Variants of a minibinder against a DUF3972 domain-containing protein

The binder covers a long helical surface on its target, a DUF3972 domain-containing protein from Campylobacterota. A stripe of leucine, valine and isoleucine runs along this surface, bordered by charged and polar side chains.

Target sequence: MEKMTMKAYAVKHKLSLFNVVKLVKSGKLKSETVTEEGKEKVYIIADEHEVDTLKETETIGSHKKEEIELETRVSQLEAEVKVLQKEIEALKKALL

Starting binder: SNFEAYGILPRSKEDIIRFARIALRHYSRILREVRSMAGSPGARRLIRTVERLMRELRRIIRRVRNQ

Structure prediction before any mutation:
Amino acid sequence: MEKMTMKAYAVKHKLSLFNVVKLVKSGKLKSETVTEEGKEKVYIIADEHEVDTLKETETIGSHKKEEIELETRVSQLEAEVKVLQKEIEALKKALL
Amino acid sequence: SNFEAYGILPRSKEDIIRFARIALRHYSRILREVRSMAGSPGARRLIRTVERLMRELRRIIRRVRNQ
């Protein structure tokens, strides 16, 4: 049984990260939460039969491609915000 | 990053305000883009976070100016 991150799963199976999150929350895609270095990380546990079924039912429409691009952009912006947040905290400490 | 050194090398009030304004411009661009994606499940949480951080930056600018 192989485990992979939600991002790695999305890349491997050409699904949006948003769709992977939806599948996990709906219970259609099994996951496990592991604590590493005090941080919680979510890993996907799925057999190959479930993956093939999900891909076959989800292959239709340019709307799916547009959703994938949007969710990718949101994730990029979240990463930028986290970097800037650390810089704001450093600025606040410089003022004390 | 852009702010790595300023905590070690104390800078003028003008430099602190300049850095804070640069950060505000970045957050404003991010906020405009995320608001255009308001249908996305993650976008609403990100909007609230960015708005909070922009308020913190504006407080920093006001505090420095009142010194």

The binder has 67 residues, forming an opening loop and two helices, so every residue numbered 70 or higher here is the target's. The structures and binding effects are a model's predictions, presumably sensible estimates, and none has been measured. Each mutant is made from, and compared with, the best design so far, called the parent.

1. Problem: E33, in the binder's first helix, forms a salt bridge with target R73 and rests against L77. Before E33M goes on the order sheet, is it expected to hurt binding? Solution: Yes, predicted binding suffers, and the parent stays. The mutant cannot be placed reliably on the target, so its contacts are unknown. Methionine has no charge to pair with R73, which is the likely cost.

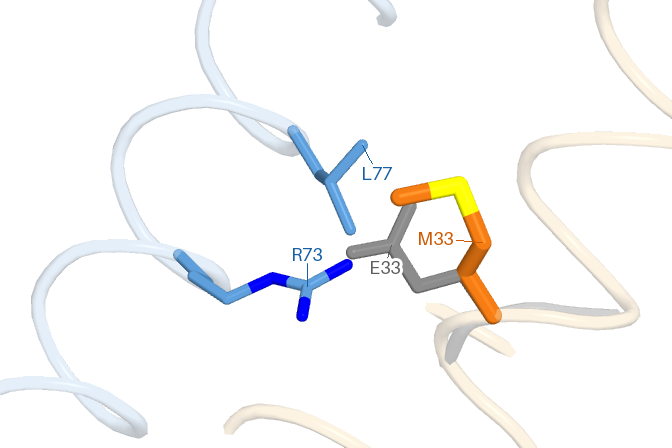
E33M beside target R73 and L77, with the old side chain gray, the new one orange and target residues blue. The close-ups each come from a single predicted structure, whose polar contacts are dashed; the description keeps to bonds found in a majority of the models.

2. Problem: V64, near the end of the binder's second helix, touches target L95. True or false: with V64A, the binder no longer binds as well as the parent. Solution: False; it is predicted to bind better and becomes the parent. Alanine only grazes L95, while binder I16 gains contact with target A94. A smaller side chain may let this end of the binder settle closer.

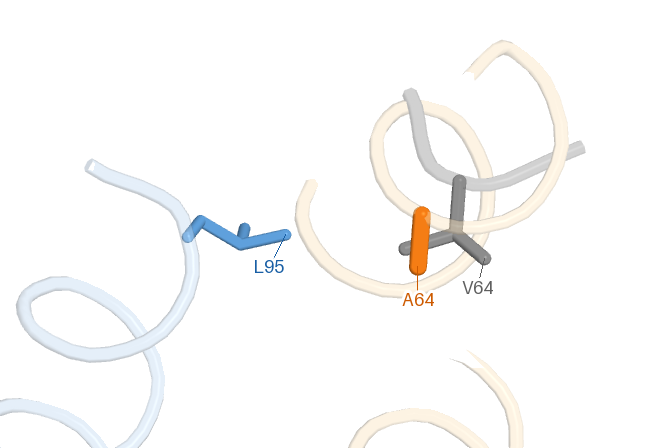
V64A beside target L95.

3. Problem: E4, in the binder's opening loop, has no steady partner on the target. Does E4L make the binder stickier? Solution: Yes, stickier in the model, and the change is kept. Leucine lies against target K86, E87 and A90. The backbone of binder F3 also gains a hydrogen bond to E87, and binder P10 reaches A94. Replacing a negative charge near E87 with a nonpolar side chain probably helps anchor the loop.

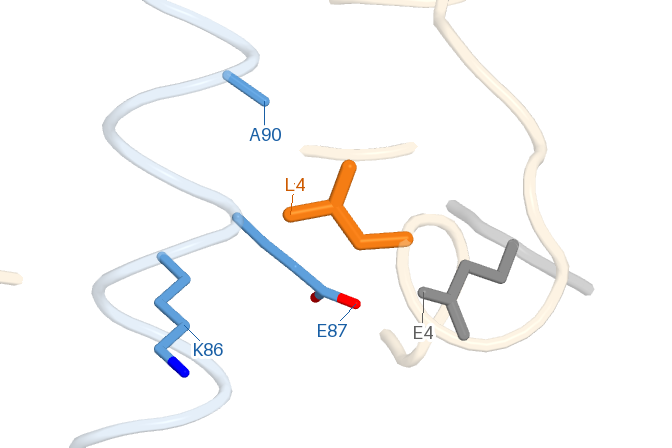
E4L with target K86, E87 and A90.

4. Problem: L53, in the second helix, sits against target Q85 and I88. Say we engineer in L53Y: gain, loss or no real change in binding? Solution: No real change is predicted, so the parent stands. Tyrosine keeps both contacts and adds target V81, whose backbone gains a hydrogen bond with binder Y27. There seems to be room for the ring, but extra contacts need not mean a better design.

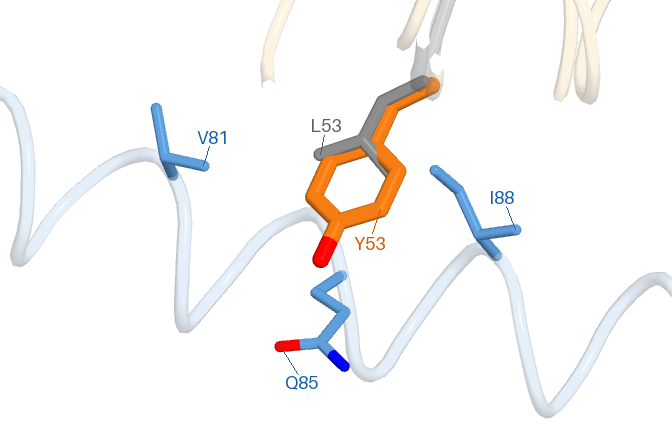
L53Y with target V81, Q85 and I88.

5. Problem: I30, in the first helix, leans on target L77. Would ordering I30N mean giving up some binding? Solution: No, it is computed to be essentially neutral, and the parent stays. Asparagine still touches L77 and hydrogen bonds to target E80, while binder E33 loses its contact with L77. At this border of the stripe, a polar bond may make up for poorer nonpolar packing.

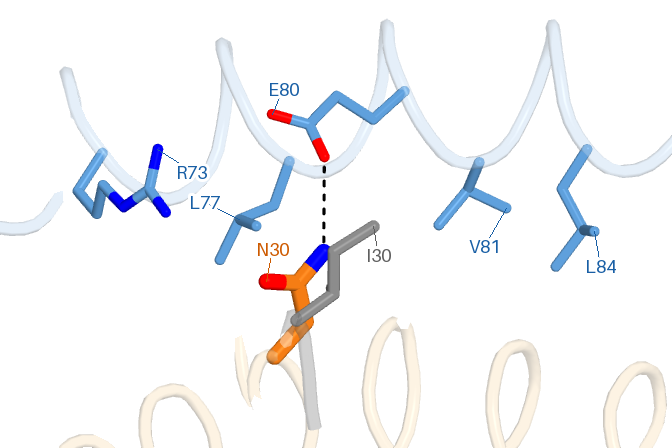
I30N among target R73, L77, E80, V81 and L84.

6. Problem: R63, late in the second helix, lies against target L95. True or false: R63K weakens binding. Solution: False; the mutant is expected to bind just as well, and the parent is retained. Lysine keeps the L95 contact, probably because both side chains offer a long hydrocarbon stem beneath a positive tip.

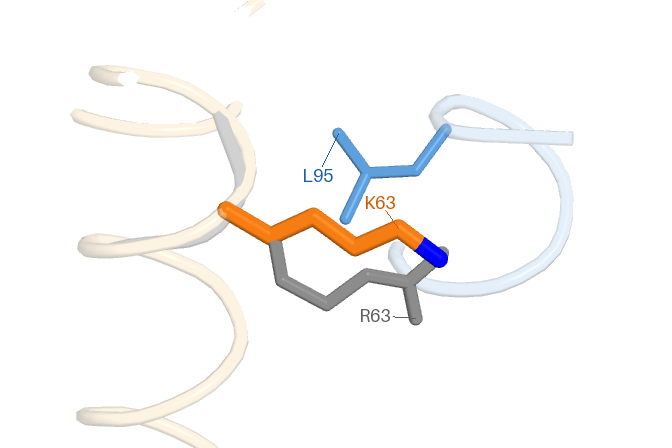
R63K beside target L95, with the old binder laid onto the new pose.

7. Problem: Binder A64 makes only glancing contact with target L95. Does A64Y make the binder stickier? Solution: No, it is predicted to be far less sticky, and alanine stays. No dependable bound arrangement emerges. Since alanine also outperforms valine here, a reasonable inference is that the large ring crowds the end of the target helix.

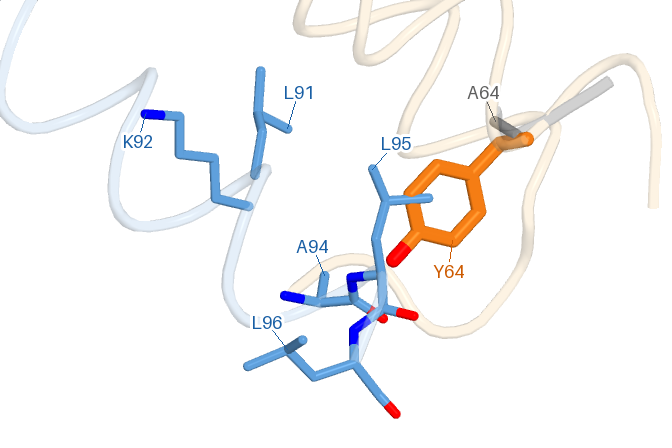
A64Y overlaid on the parent's pose, with target L91, K92, A94, L95 and L96.

8. Problem: In the first helix, H26 touches target L84, while E33 pairs with R73 and touches L77. Say we build H26Y/E33H: gain, loss or no real change? Solution: A predicted loss, and neither change is kept. Y26 trades the L84 contact for a hydrogen bond to target E80, and H33 scarcely reaches R73. The missing salt bridge is a plausible cause, in line with E33M, though H26Y may contribute.

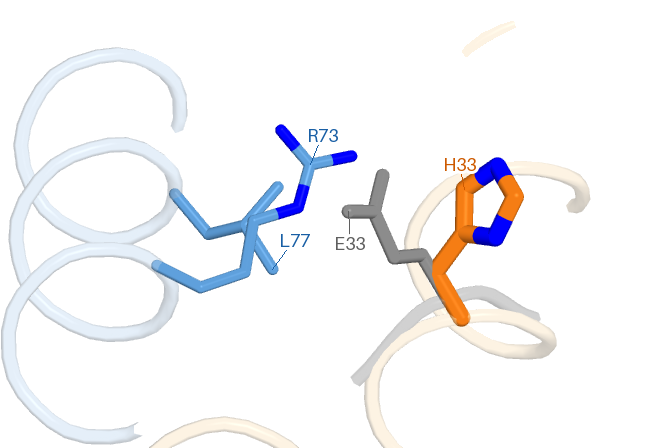
E33H beside target R73 and L77.

9. Problem: E56, in the second helix, forms a salt bridge with target K92 but also sits near the negative E89. Before we order E56Q, does it hurt binding? Solution: No, the modelled effect is essentially neutral, and the parent stays. Glutamine hydrogen bonds to K92. Removing the charge gives up both an attraction and a repulsion, which may roughly cancel.

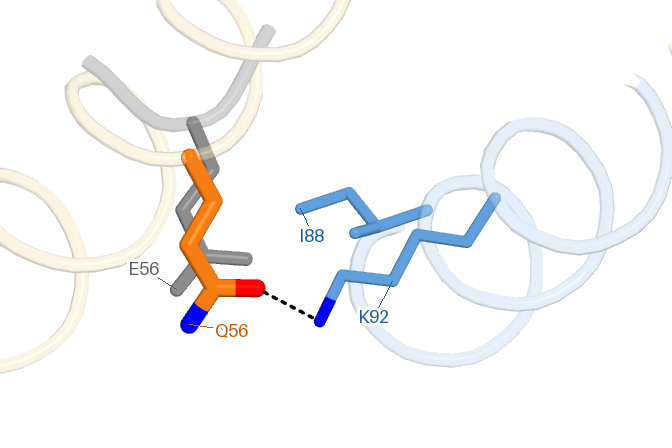
E56Q with target I88 and K92.

10. Problem: P10, in the opening loop, rests on target L91 and A94. True or false: with P10V, the binder no longer binds as well as the parent. Solution: True, it is predicted to bind less well, so proline stays. Valine touches the same two residues, but binder F3 loses its backbone hydrogen bond to E87 and its contact with A90, and binder L4 loses K86. Proline's rigid ring probably holds the loop in a shape that serves these other residues.

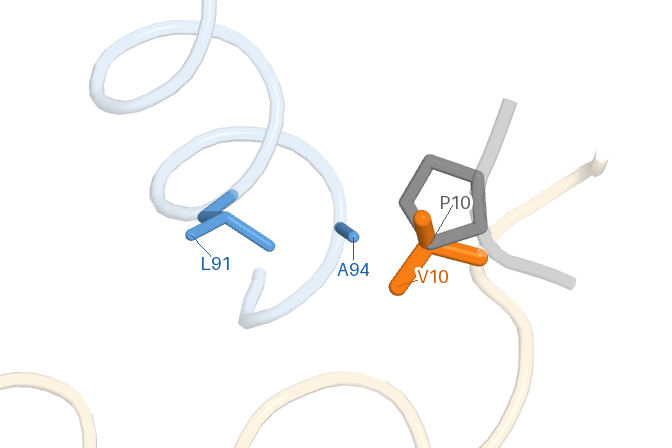
P10V beside target L91 and A94.

11. Problem: A20, in the first helix, just brushes target L91. Is the binder stickier with A20G? Solution: No, about equally sticky by prediction, and the parent stands. Glycine also brushes L91, while binder F19 loses its contact with that residue. The alanine methyl group appears to contribute little.

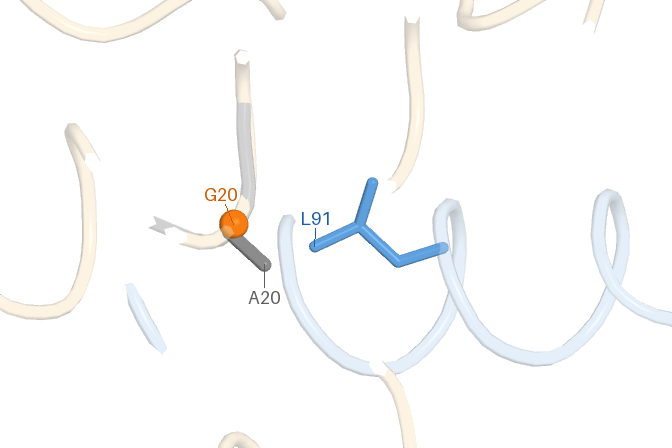
A20G beside target L91, with the old binder laid onto the new pose.

12. Problem: Y27, in the first helix, covers target V81, L84 and I88 and hydrogen bonds to the backbone of Q85. Suppose we introduce Y27S: gain, loss or no real change? Solution: A computed gain, making this the new parent. Serine retains only a faint contact with L84, so the contacts do not explain the improvement.

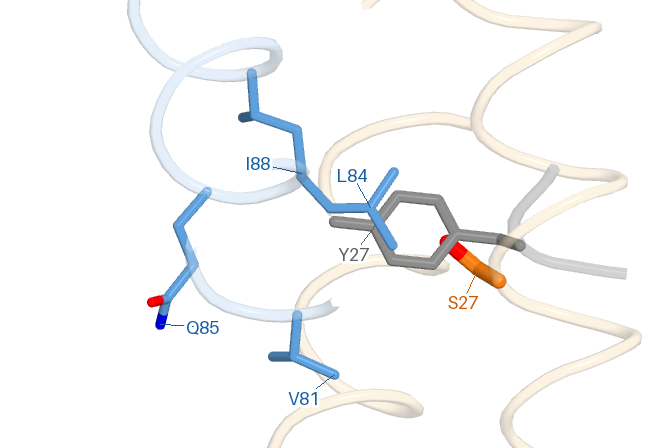
Y27S with target V81, L84, Q85 and I88.

13. Problem: Binder A20 lightly touches target L91, and L57, in the second helix, presses against I88. If A20Y/L57H goes on the order sheet, should we expect weaker binding? Solution: Yes, predicted binding suffers greatly, and both changes are dropped. The modelled complex is too uncertain to show contacts. Tyrosine may be too large for position 20, or histidine too polar beside I88, and this mutant cannot separate the two.

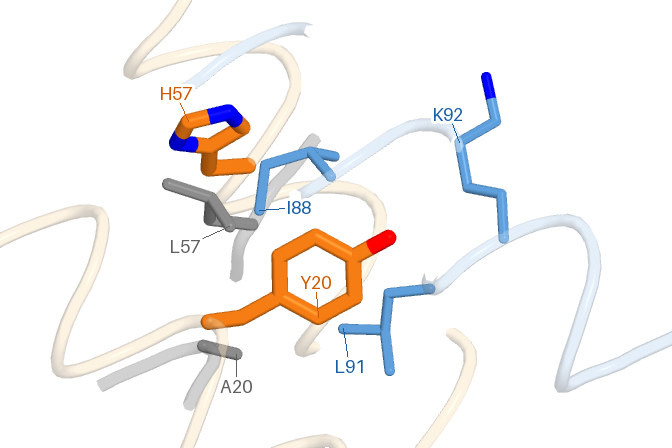
A20Y/L57H with target I88, L91 and K92.

14. Problem: In the current parent, binder I30 contacts target L77 and V81. True or false: I30V leaves the binder holding on less well. Solution: False; it binds about as well in the model, and the parent stays. Valine touches target E80 instead, and binder H26 gains contact with L84. Binder N2 loses V83, while binder R29 loses both its salt bridge to E80 and its unfavorable closeness to R73. As with asparagine here, the gains and losses seem to balance.

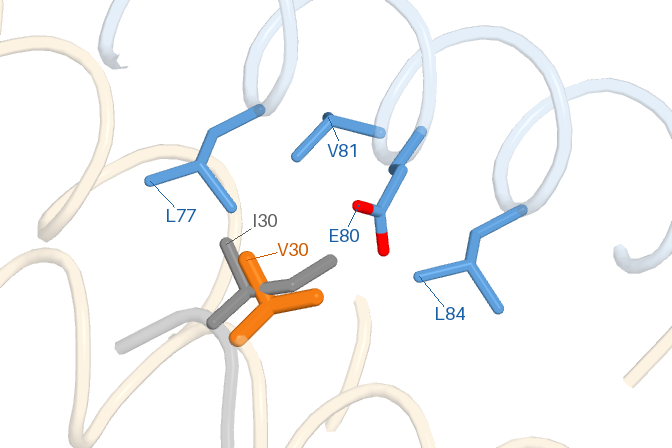
I30V among target L77, E80, V81 and L84.

15. Problem: Binder E33 pairs with target R73 and touches L77, while A64 skims L95. Does E33Q/A64K make the binder stickier? Solution: No, it is computed to be less sticky, and the parent stays. Q33 keeps L77 but loses the salt bridge, and K64 lies against L95. Binder I30 gains contact with E80, N2 loses V83, P10 loses A94, and R29 is no longer near R73. Earlier mutants make both the lost charge at 33 and the added bulk at 64 plausible causes.

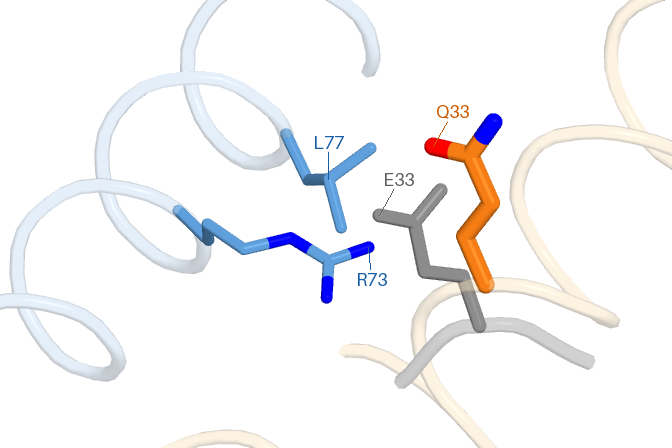
E33Q beside target R73 and L77.

16. Problem: Binder S27 hardly reaches target L84, and L53 sits against Q85 and I88. Say we engineer in S27Y/L53D: gain, loss or no real change? Solution: A predicted gain, and both changes are kept. Y27 again covers V81, L84 and I88, while D53 hydrogen bonds to Q85 and still touches I88. Binder N2 now touches and hydrogen bonds to E87, and H26 meets L84. Binder V34 loses L77, and E56 is no longer close to I88 or E89. This design differs from mutant 3 only by L53D and outranks the design that beat it. Aspartate therefore appears helpful when Y27 is present, perhaps through its bond to Q85.

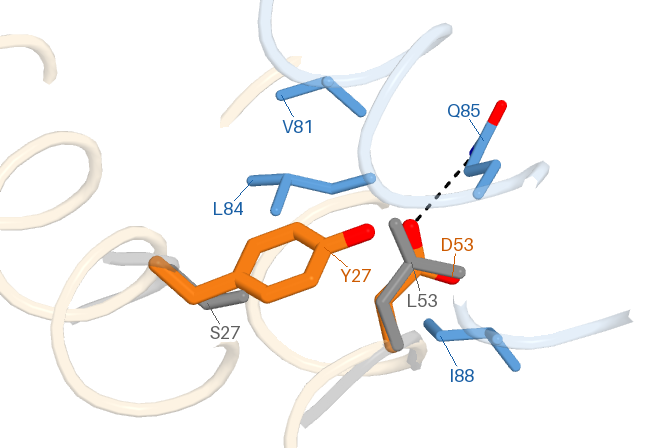
S27Y/L53D with target V81, L84, Q85 and I88.

The best design overall is mutant 16, which is E4L/L53D/V64A relative to the start. It is predicted to bind far better than the starting binder, and its interface is modelled with confidence.

Final binder: SNFLAYGILPRSKEDIIRFARIALRHYSRILREVRSMAGSPGARRLIRTVERDMRELRRIIRRARNQ

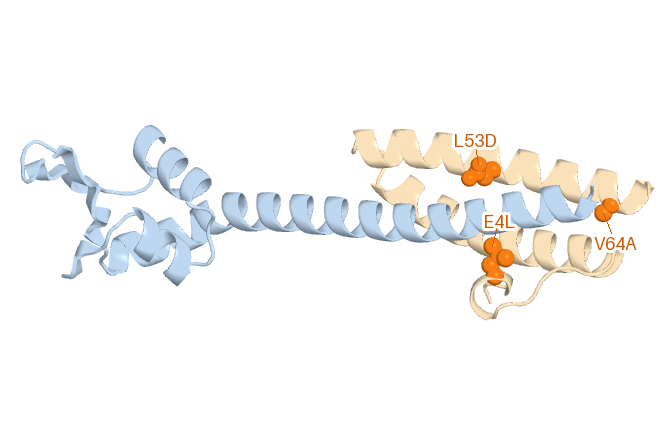
The whole final complex, with the target pale blue, the binder pale orange and the side chains that differ from the start as orange spheres.

The predictions favor nonpolar coverage of the target's stripe, supplied here by binder I16, F19, Y27, I30, M37, L46, L57 and I60. Of these, position 30 tolerates asparagine or valine. At 27, serine beats tyrosine alongside L53, although the best design pairs tyrosine with D53. Along the stripe's borders, the predictions favor glutamate at 33 for target R73 and aspartate at 53 for target Q85, while either glutamate or glutamine at 56 serves target K92. The binder's loop does best with a nonpolar leucine at 4 and a rigid proline at 10, and position 64 with a small alanine. The changes to avoid, by these predictions, are removing the negative charge at 33, replacing P10 with valine, adding bulk at 64, and combining tyrosine at 20 with histidine at 57.